The starting design is a 69-residue helical minibinder set against large ribosomal subunit protein uL6 of Pseudomonas aeruginosa.

Target sequence: MSRVAKNPVKLPAGVEIKLAGQQLSIKGAKGALELKVHPSVEVIQDSGELRFAARNGDQQTRAMAGTTRALVNNMVVGVSQGFERKLQLVGVGYKAQAKGQVLSLSLGFSHPVDYELPAGIVAETPSQTDILIKGIDKQLVGQVAAEIRDFRPPEPYKGKGVRYADEVVRRKEAKKK

Starting binder: SYLSRRQRRRLEREFREYREAPYPDPELSERILRRLRGYLEEAESRSDTREVQRYFRAFLRIRRAYARQ

Co-folded model of the target and the binder:
Amino acid sequence: MSRVAKNPVKLPAGVEIKLAGQQLSIKGAKGALELKVHPSVEVIQDSGELRFAARNGDQQTRAMAGTTRALVNNMVVGVSQGFERKLQLVGVGYKAQAKGQVLSLSLGFSHPVDYELPAGIVAETPSQTDILIKGIDKQLVGQVAAEIRDFRPPEPYKGKGVRYADEVVRRKEAKKK
Amino acid sequence: SYLSRRQRRRLEREFREYREAPYPDPELSERILRRLRGYLEEAESRSDTREVQRYFRAFLRIRRAYARQ
């Protein structure tokens, strides 16, 4: 039991697990994901929970069990609830419009920036200045949001640009002091 | 309208340098992004940013490929 990662992954209703050797398949209402679990990590399924145990007492293997637990938890959340990241546009005339597989961004350049969404990602524009990036793959959702922000990150004086909704943009007062 | 030959060669060299690095170099990535943003601003005087946008998207795809390795 000491080799077991401390927190089990709880399986919400509607999430199905299939474990064949070390191949873990996770299916839910929003889709399905698969993972090949490292051979040194044991997957234990017990009454609506998954636990992850190191097969030996090695610290690297115990760390890998914890990492595997975190990854699988994200997969369970992804296929059941999904992940999302919110972006905001700051600046006069800056706007965004989702048009199917393309997100069109007016960011003060002479033409709109057209961002092609990868498979498995949906973008919504609840307002002209708000973008909601959704998907079942947490890493991909975060990566897409970061890529959109990279076209015009918040500038340090007025904060104009694309920011994460929860980002604090520090102002600079160069030469004020 | 479109990048100069010198500008295209610089981007292609920097993309190759990033792609061939042993790890995704954050300083080189930021240098390339700053250059792409500068070229977007410059393209305003030519009334066509589409070529620069294509290079920008190409670089983001290279970065994404690194992130998934």

All structures and effects on binding described here are computed, not measured. Target residues mentioned below are all numbered above 100; lower numbers belong to the binder.

The binder's second helix lays L40 and E41 against target F109, and L33 and R37 against the stretch from D150 to P153. Its third helix runs from the loop around H111, past the strand carrying V113 and D114, to the target helix bearing E147, D150 and F151. Each variant is made from the best design so far, the incumbent, and compared with it.

The first variant combines L60K and R63H in the third helix, where L60 rests against E147 and F151 and R63 forms a salt bridge with D150. As long as this pair is included, the binder is predicted to fall far short of the incumbent. It can no longer be placed reliably on the target. Lost nonpolar contact, a lost charge pair or both could be responsible.

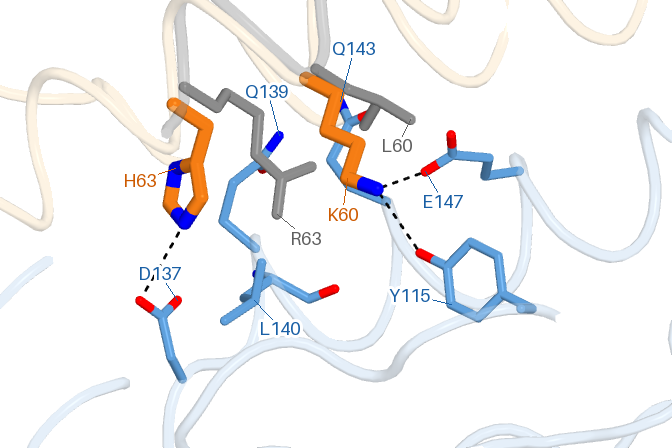
L60K and R63H near target Y115, Q143 and E147, with the old binder overlaid on the new pose, old side chains gray, new ones orange and target residues blue. Throughout, dashed lines are the polar contacts of just the one model drawn; a bond that most other predictions lack is treated as absent in the text.

T49K replaces a third-helix threonine that only grazes S110 and H111. The swap is annotated as neutral for predicted affinity. The lysine lies against H111 and hydrogen-bonds to its backbone, while contacts elsewhere come and go, possibly cancelling out. T49 stays.

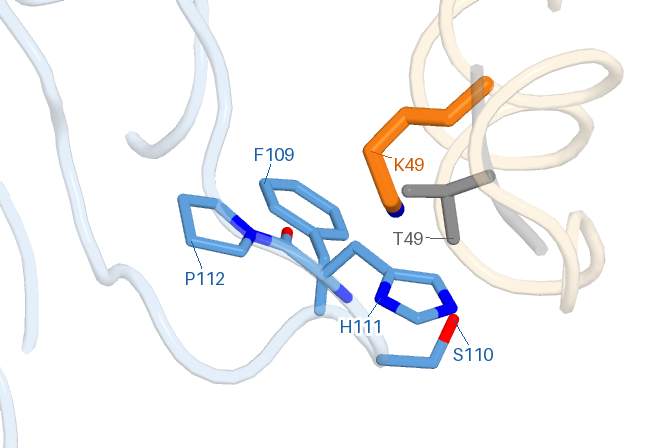
T49K beside target F109, S110, H111 and P112.

L60K is next paired with R68W, changing both the leucine against E147 and F151 and an arginine near the binder's end that brushes D137. In predicted binding, this variant is severely impaired. No dependable pose emerges. L60K is common to both large losses, which suggests that a charged side chain suits the site beside F151 poorly, although the swap is not tested alone.

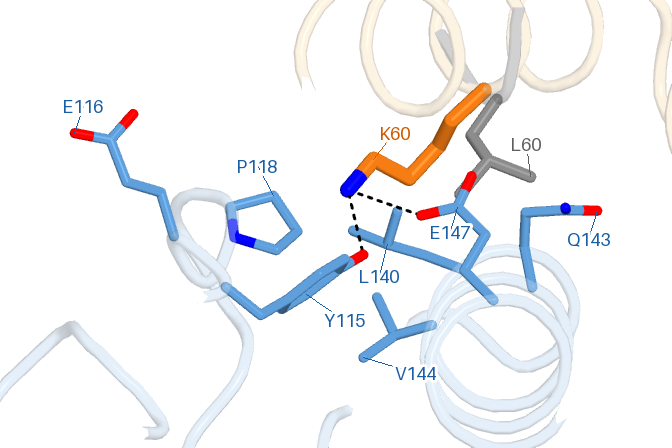
L60K near target Y115, Q143, V144 and E147, with the old binder overlaid on the new pose.

L33N and L40Y replace second-helix leucines that touch D150 and F109, respectively. Taken together, they appear to disfavor modelled binding. The binder's placement becomes uncertain. Asparagine offers less nonpolar surface and tyrosine needs more room, but their effects cannot be separated.

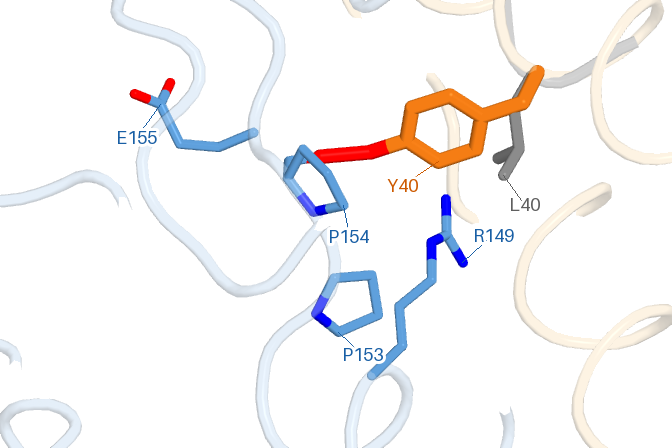
L40Y near target R149, P153, P154 and E155, with the old binder overlaid on the new pose.

F56Y adds a hydroxyl to a third-helix ring that sits against D150 and F151. When binding is computed for this variant, the result is a loss relative to the incumbent. The complex has no well-defined arrangement. Plausibly the hydroxyl must shed water in a snug site without finding a hydrogen-bond partner in return.

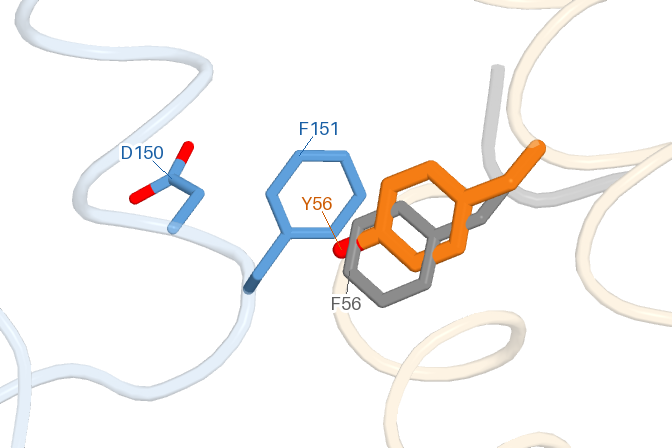
F56Y beside target D150 and F151.

R37Y removes a second-helix arginine that hydrogen-bonds to the backbone of D150 and lies along F151 and P153. With this swap included, the binder is expected to underperform the incumbent by a wide margin. Its new contacts cannot be assigned with confidence. Arginine offers a flexible hydrocarbon stem and a hydrogen-bonding tip, and a rigid tyrosine probably cannot fill both roles here.

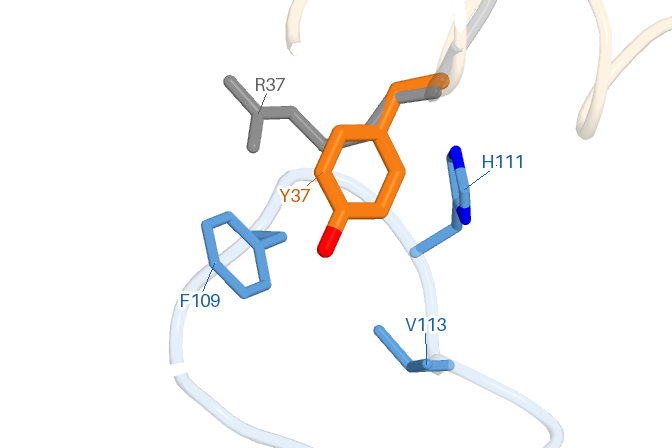
R37Y near target F109, H111 and V113, with the old binder overlaid on the new pose.

F56L exchanges the ring against D150 and F151 for a smaller, branched side chain. The computed annotation is strongly affinity-reducing. Again the binder finds no reliable position. Since both leucine and tyrosine fall short, the site seems to call for the shape of an unadorned aromatic ring.

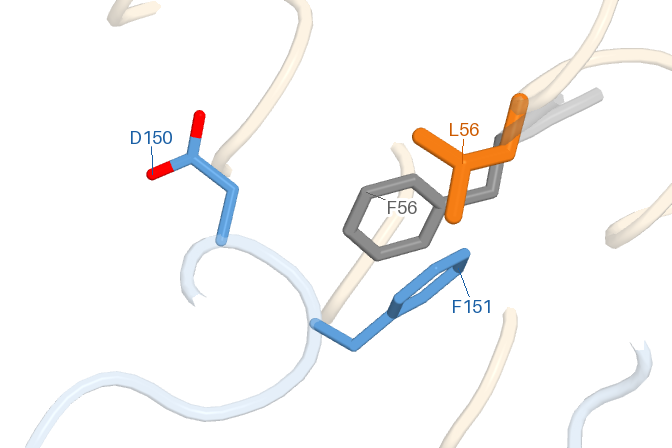
F56L beside target D150 and F151.

R31E and R50K alter arginines in the second and third helices, neither in lasting contact with the target. Binding-wise, the variant is predicted to be impaired. Its pose is uncertain, and the contacts do not explain the loss. The starting design is still the incumbent.

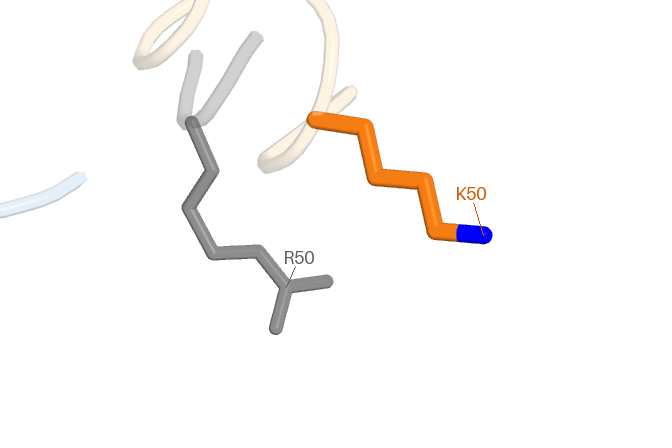
R50K, with no target residue close enough to be drawn.

R46A trims a third-helix arginine that likewise has no persistent target contact. Taken on its own, the swap appears to favor modelled binding strongly. A46 settles against H111 and forms a backbone hydrogen bond with it, and L40 reaches V113, although Q53 loses its bond to P112 and L60 its contact with F151. The arginine's bulk or positive charge may have kept this end of the helix from approaching the target loop. R46A is carried forward.

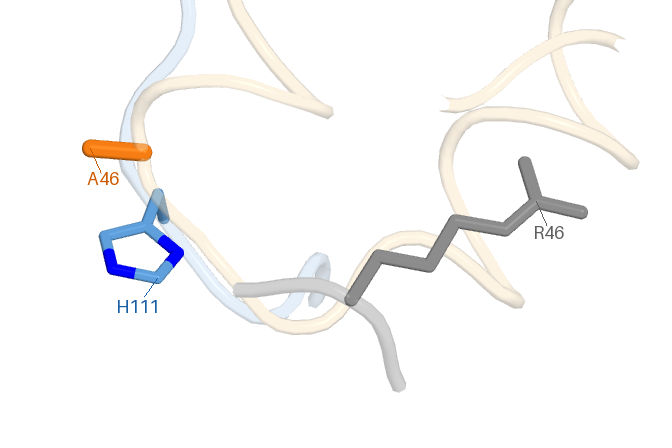
R46A beside target H111, with the old binder overlaid on the new pose.

A46E and T49F change neighbors on the third helix that both now touch H111. Binding is computed for the pair, and the result is a gain over the incumbent. E46 remains against H111, while F49 spreads across F109, H111, P112 and V113. R50 gains a hydrogen bond to the P112 backbone and a salt bridge with D114, and L60 regains F151 as L40 leaves V113. The ring plausibly covers surface that threonine cannot, though this variant alone cannot apportion credit. Both swaps enter the incumbent.

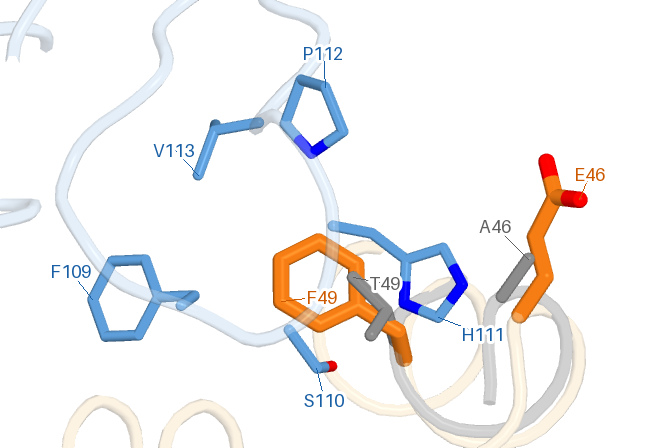
T49F and A46E beside target F109, S110, H111, P112 and V113.

R64Y replaces an arginine late in the third helix that touches Q143 and forms a salt bridge with E147. As long as it carries this swap, the binder is predicted to trail the incumbent. The tyrosine touches L140 instead, and A67 loses a backbone hydrogen bond to Q139. The new nonpolar contact apparently does not repay the lost charge pair, and R64 stays.

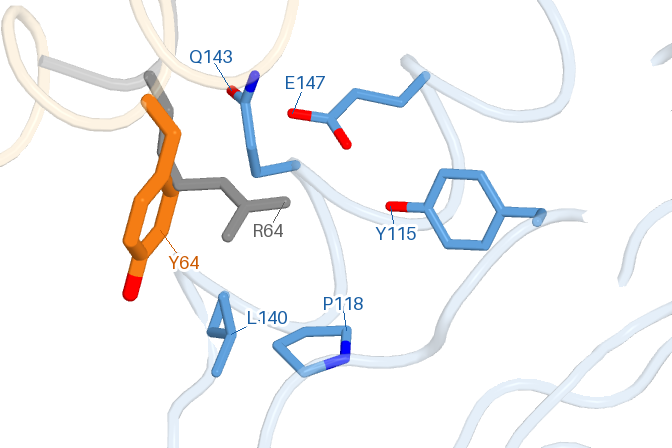
R64Y among target Y115, P118, L140, Q143 and E147.

E46A returns the glutamate against H111 to alanine while keeping F49. Its predicted effect is annotated as affinity-neutral. The alanine makes a backbone hydrogen bond with H111, and R50 lets go of P112 and D114. This points to T49F as the source of the earlier gain and suggests that those R50 contacts add little. The incumbent keeps E46.

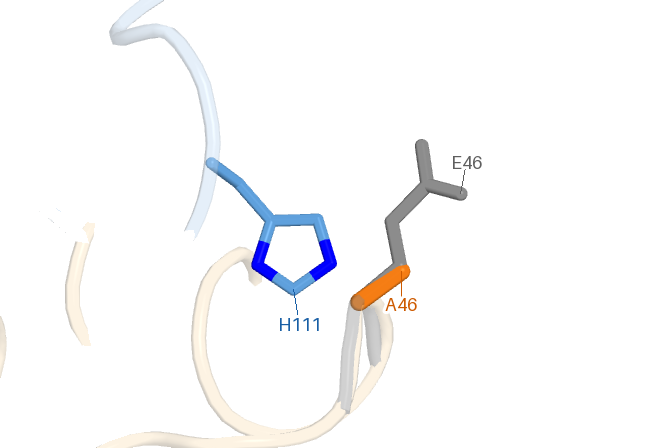
E46A beside target H111.

L60F puts an aromatic ring in place of the leucine touching E147 and F151. In modelled binding, the variant is slightly improved. F60 keeps both contacts and also reaches D150. A broader nonpolar face probably covers this target helix a little better, consistent with the poor showing of the variants carrying lysine here. L60F joins the incumbent.

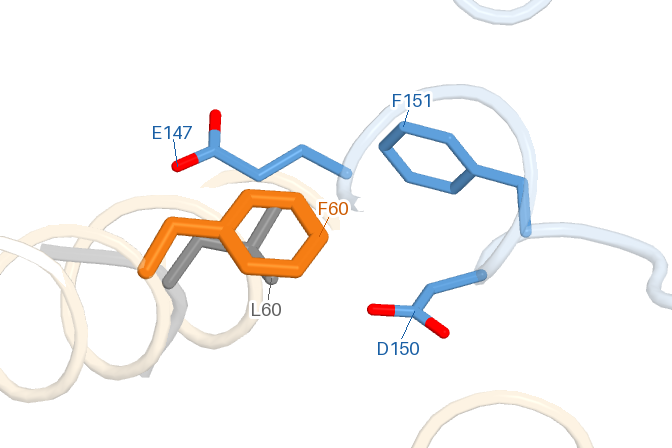
L60F beside target E147, D150 and F151.

E46Q removes the charge from the side chain against H111 while preserving its size. By itself, the swap appears neutral for predicted binding. Glutamine touches H111 as glutamate does, so the negative charge seems unnecessary. The swap is not retained.

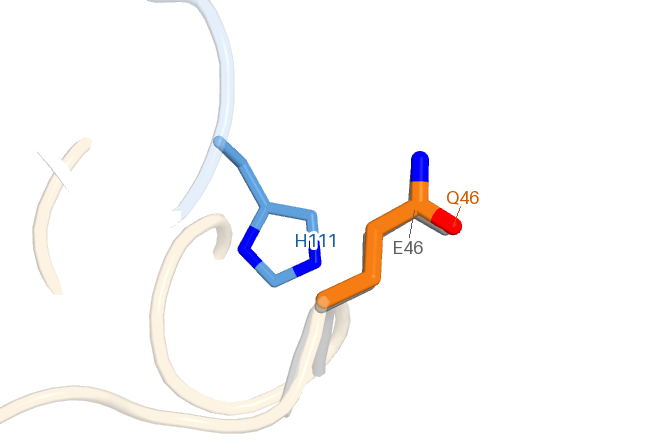
E46Q beside target H111.

E46A again shortens the side chain that meets H111, this time with F60 present. The computed result is near parity with the incumbent. Alanine only skims H111, R50 again releases P112 and D114, and R64 trades its hydrogen bond with Y115 for contact with L140. The interface seems to absorb these shifts, and E46 stays.

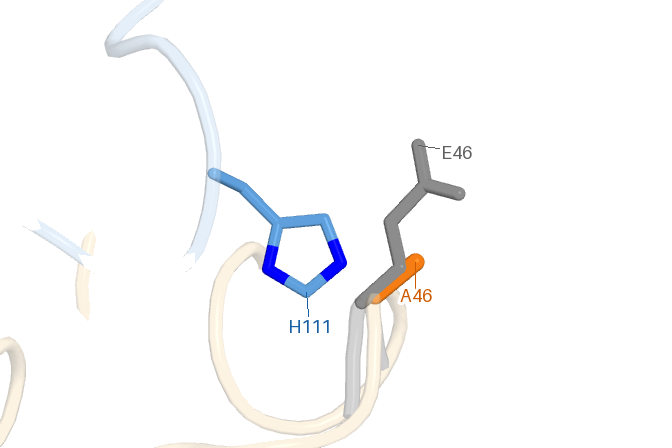
E46A next to target H111.

A43Q lengthens a residue in the loop between the second and third helices, where alanine makes a backbone hydrogen bond with S110. With this swap included, the binder is expected to track the incumbent closely. Glutamine keeps the same bond, which presumably depends little on the side chain. A43 is retained.

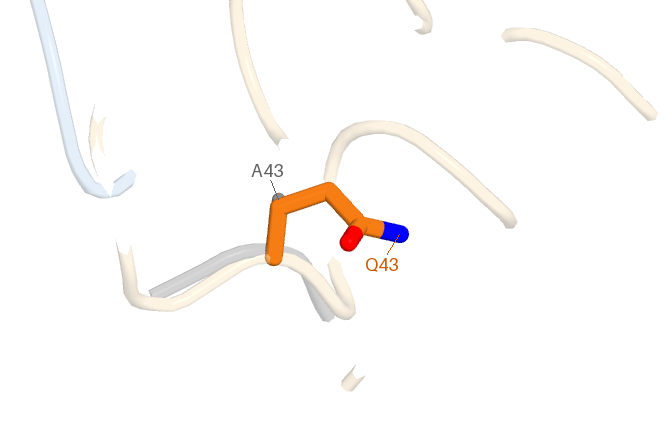
A43Q, with no target residue close enough to be drawn.

E46L offers H111 a nonpolar neighbor in place of glutamate. The annotation is neutral for computed affinity, and the incumbent stands. Leucine keeps the H111 contact, while R50 loses its links to P112 and D114. With alanine, glutamate, glutamine and leucine about equal here, the large gain from R46A most likely comes from removing arginine.

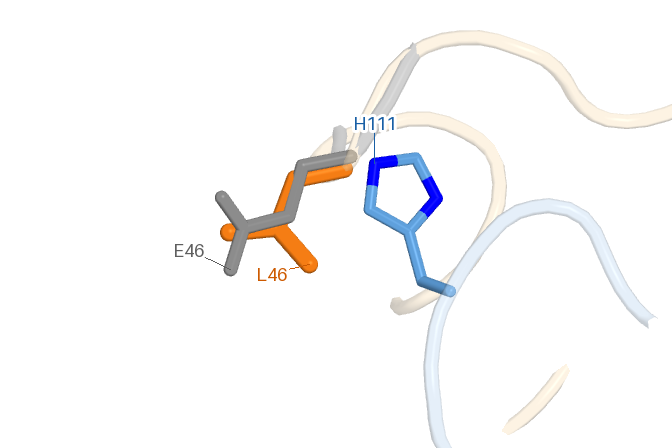
E46L beside target H111.

Y18F and F49P change a first-helix tyrosine with no regular target contact and the ring spanning F109, H111, P112 and V113. Binding-wise, the variant is predicted to be impaired. F18 still does not engage the target, P49 touches only H111, and new backbone hydrogen bonds from E44 and S45 fail to compensate. Losing the ring is the likelier cause, and proline may also distort the helix, but an effect of Y18F cannot be excluded. Neither swap is kept.

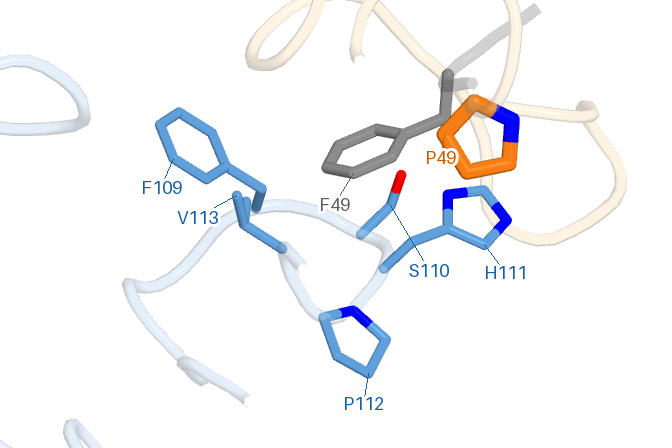
F49P beside target F109, S110, H111, P112 and V113.

The best design overall differs from the start by R46E, T49F and L60F. It is predicted to bind far better, and its interface is modelled with confidence.

Final binder: SYLSRRQRRRLEREFREYREAPYPDPELSERILRRLRGYLEEAESESDFREVQRYFRAFFRIRRAYARQ

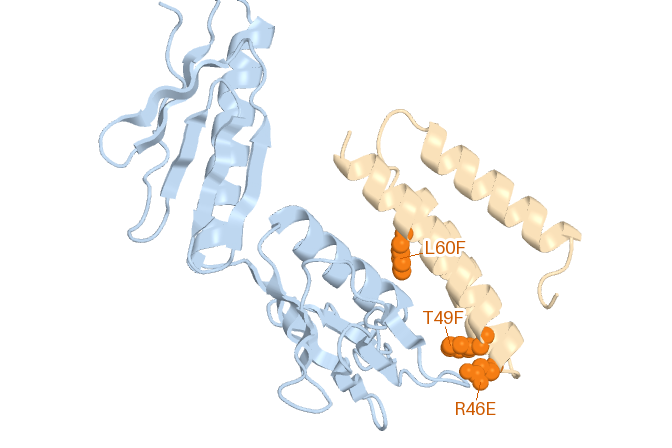
The whole final complex, with the target pale blue, the binder pale orange and the side chains that differ from the start as orange spheres.

Against this target, the predictions favor a binder that covers two patches with aromatic rings. On the stretch from F109 to V113, phenylalanine at binder position 49 supplies broad contact, with L40 and E41 alongside on F109. Around target F151, they favor phenylalanine at 56 over both tyrosine and leucine, and a nonpolar residue at 60, where phenylalanine has a slight edge on leucine.

Around these rings, the predictions favor arginine at 37, reaching the D150 backbone, and at 64, pairing with E147; tyrosine is a poor substitute at either. The R63 salt bridge to D150 and the leucines at 33 and 40 look worth keeping, and lysine at 60 and proline at 49 worth avoiding, though that evidence comes only from paired swaps. Position 43 tolerates glutamine, and position 46 accepts small, acidic, polar or nonpolar side chains. The residue to avoid at 46 is arginine, which carries a large predicted cost even without a lasting contact with the target.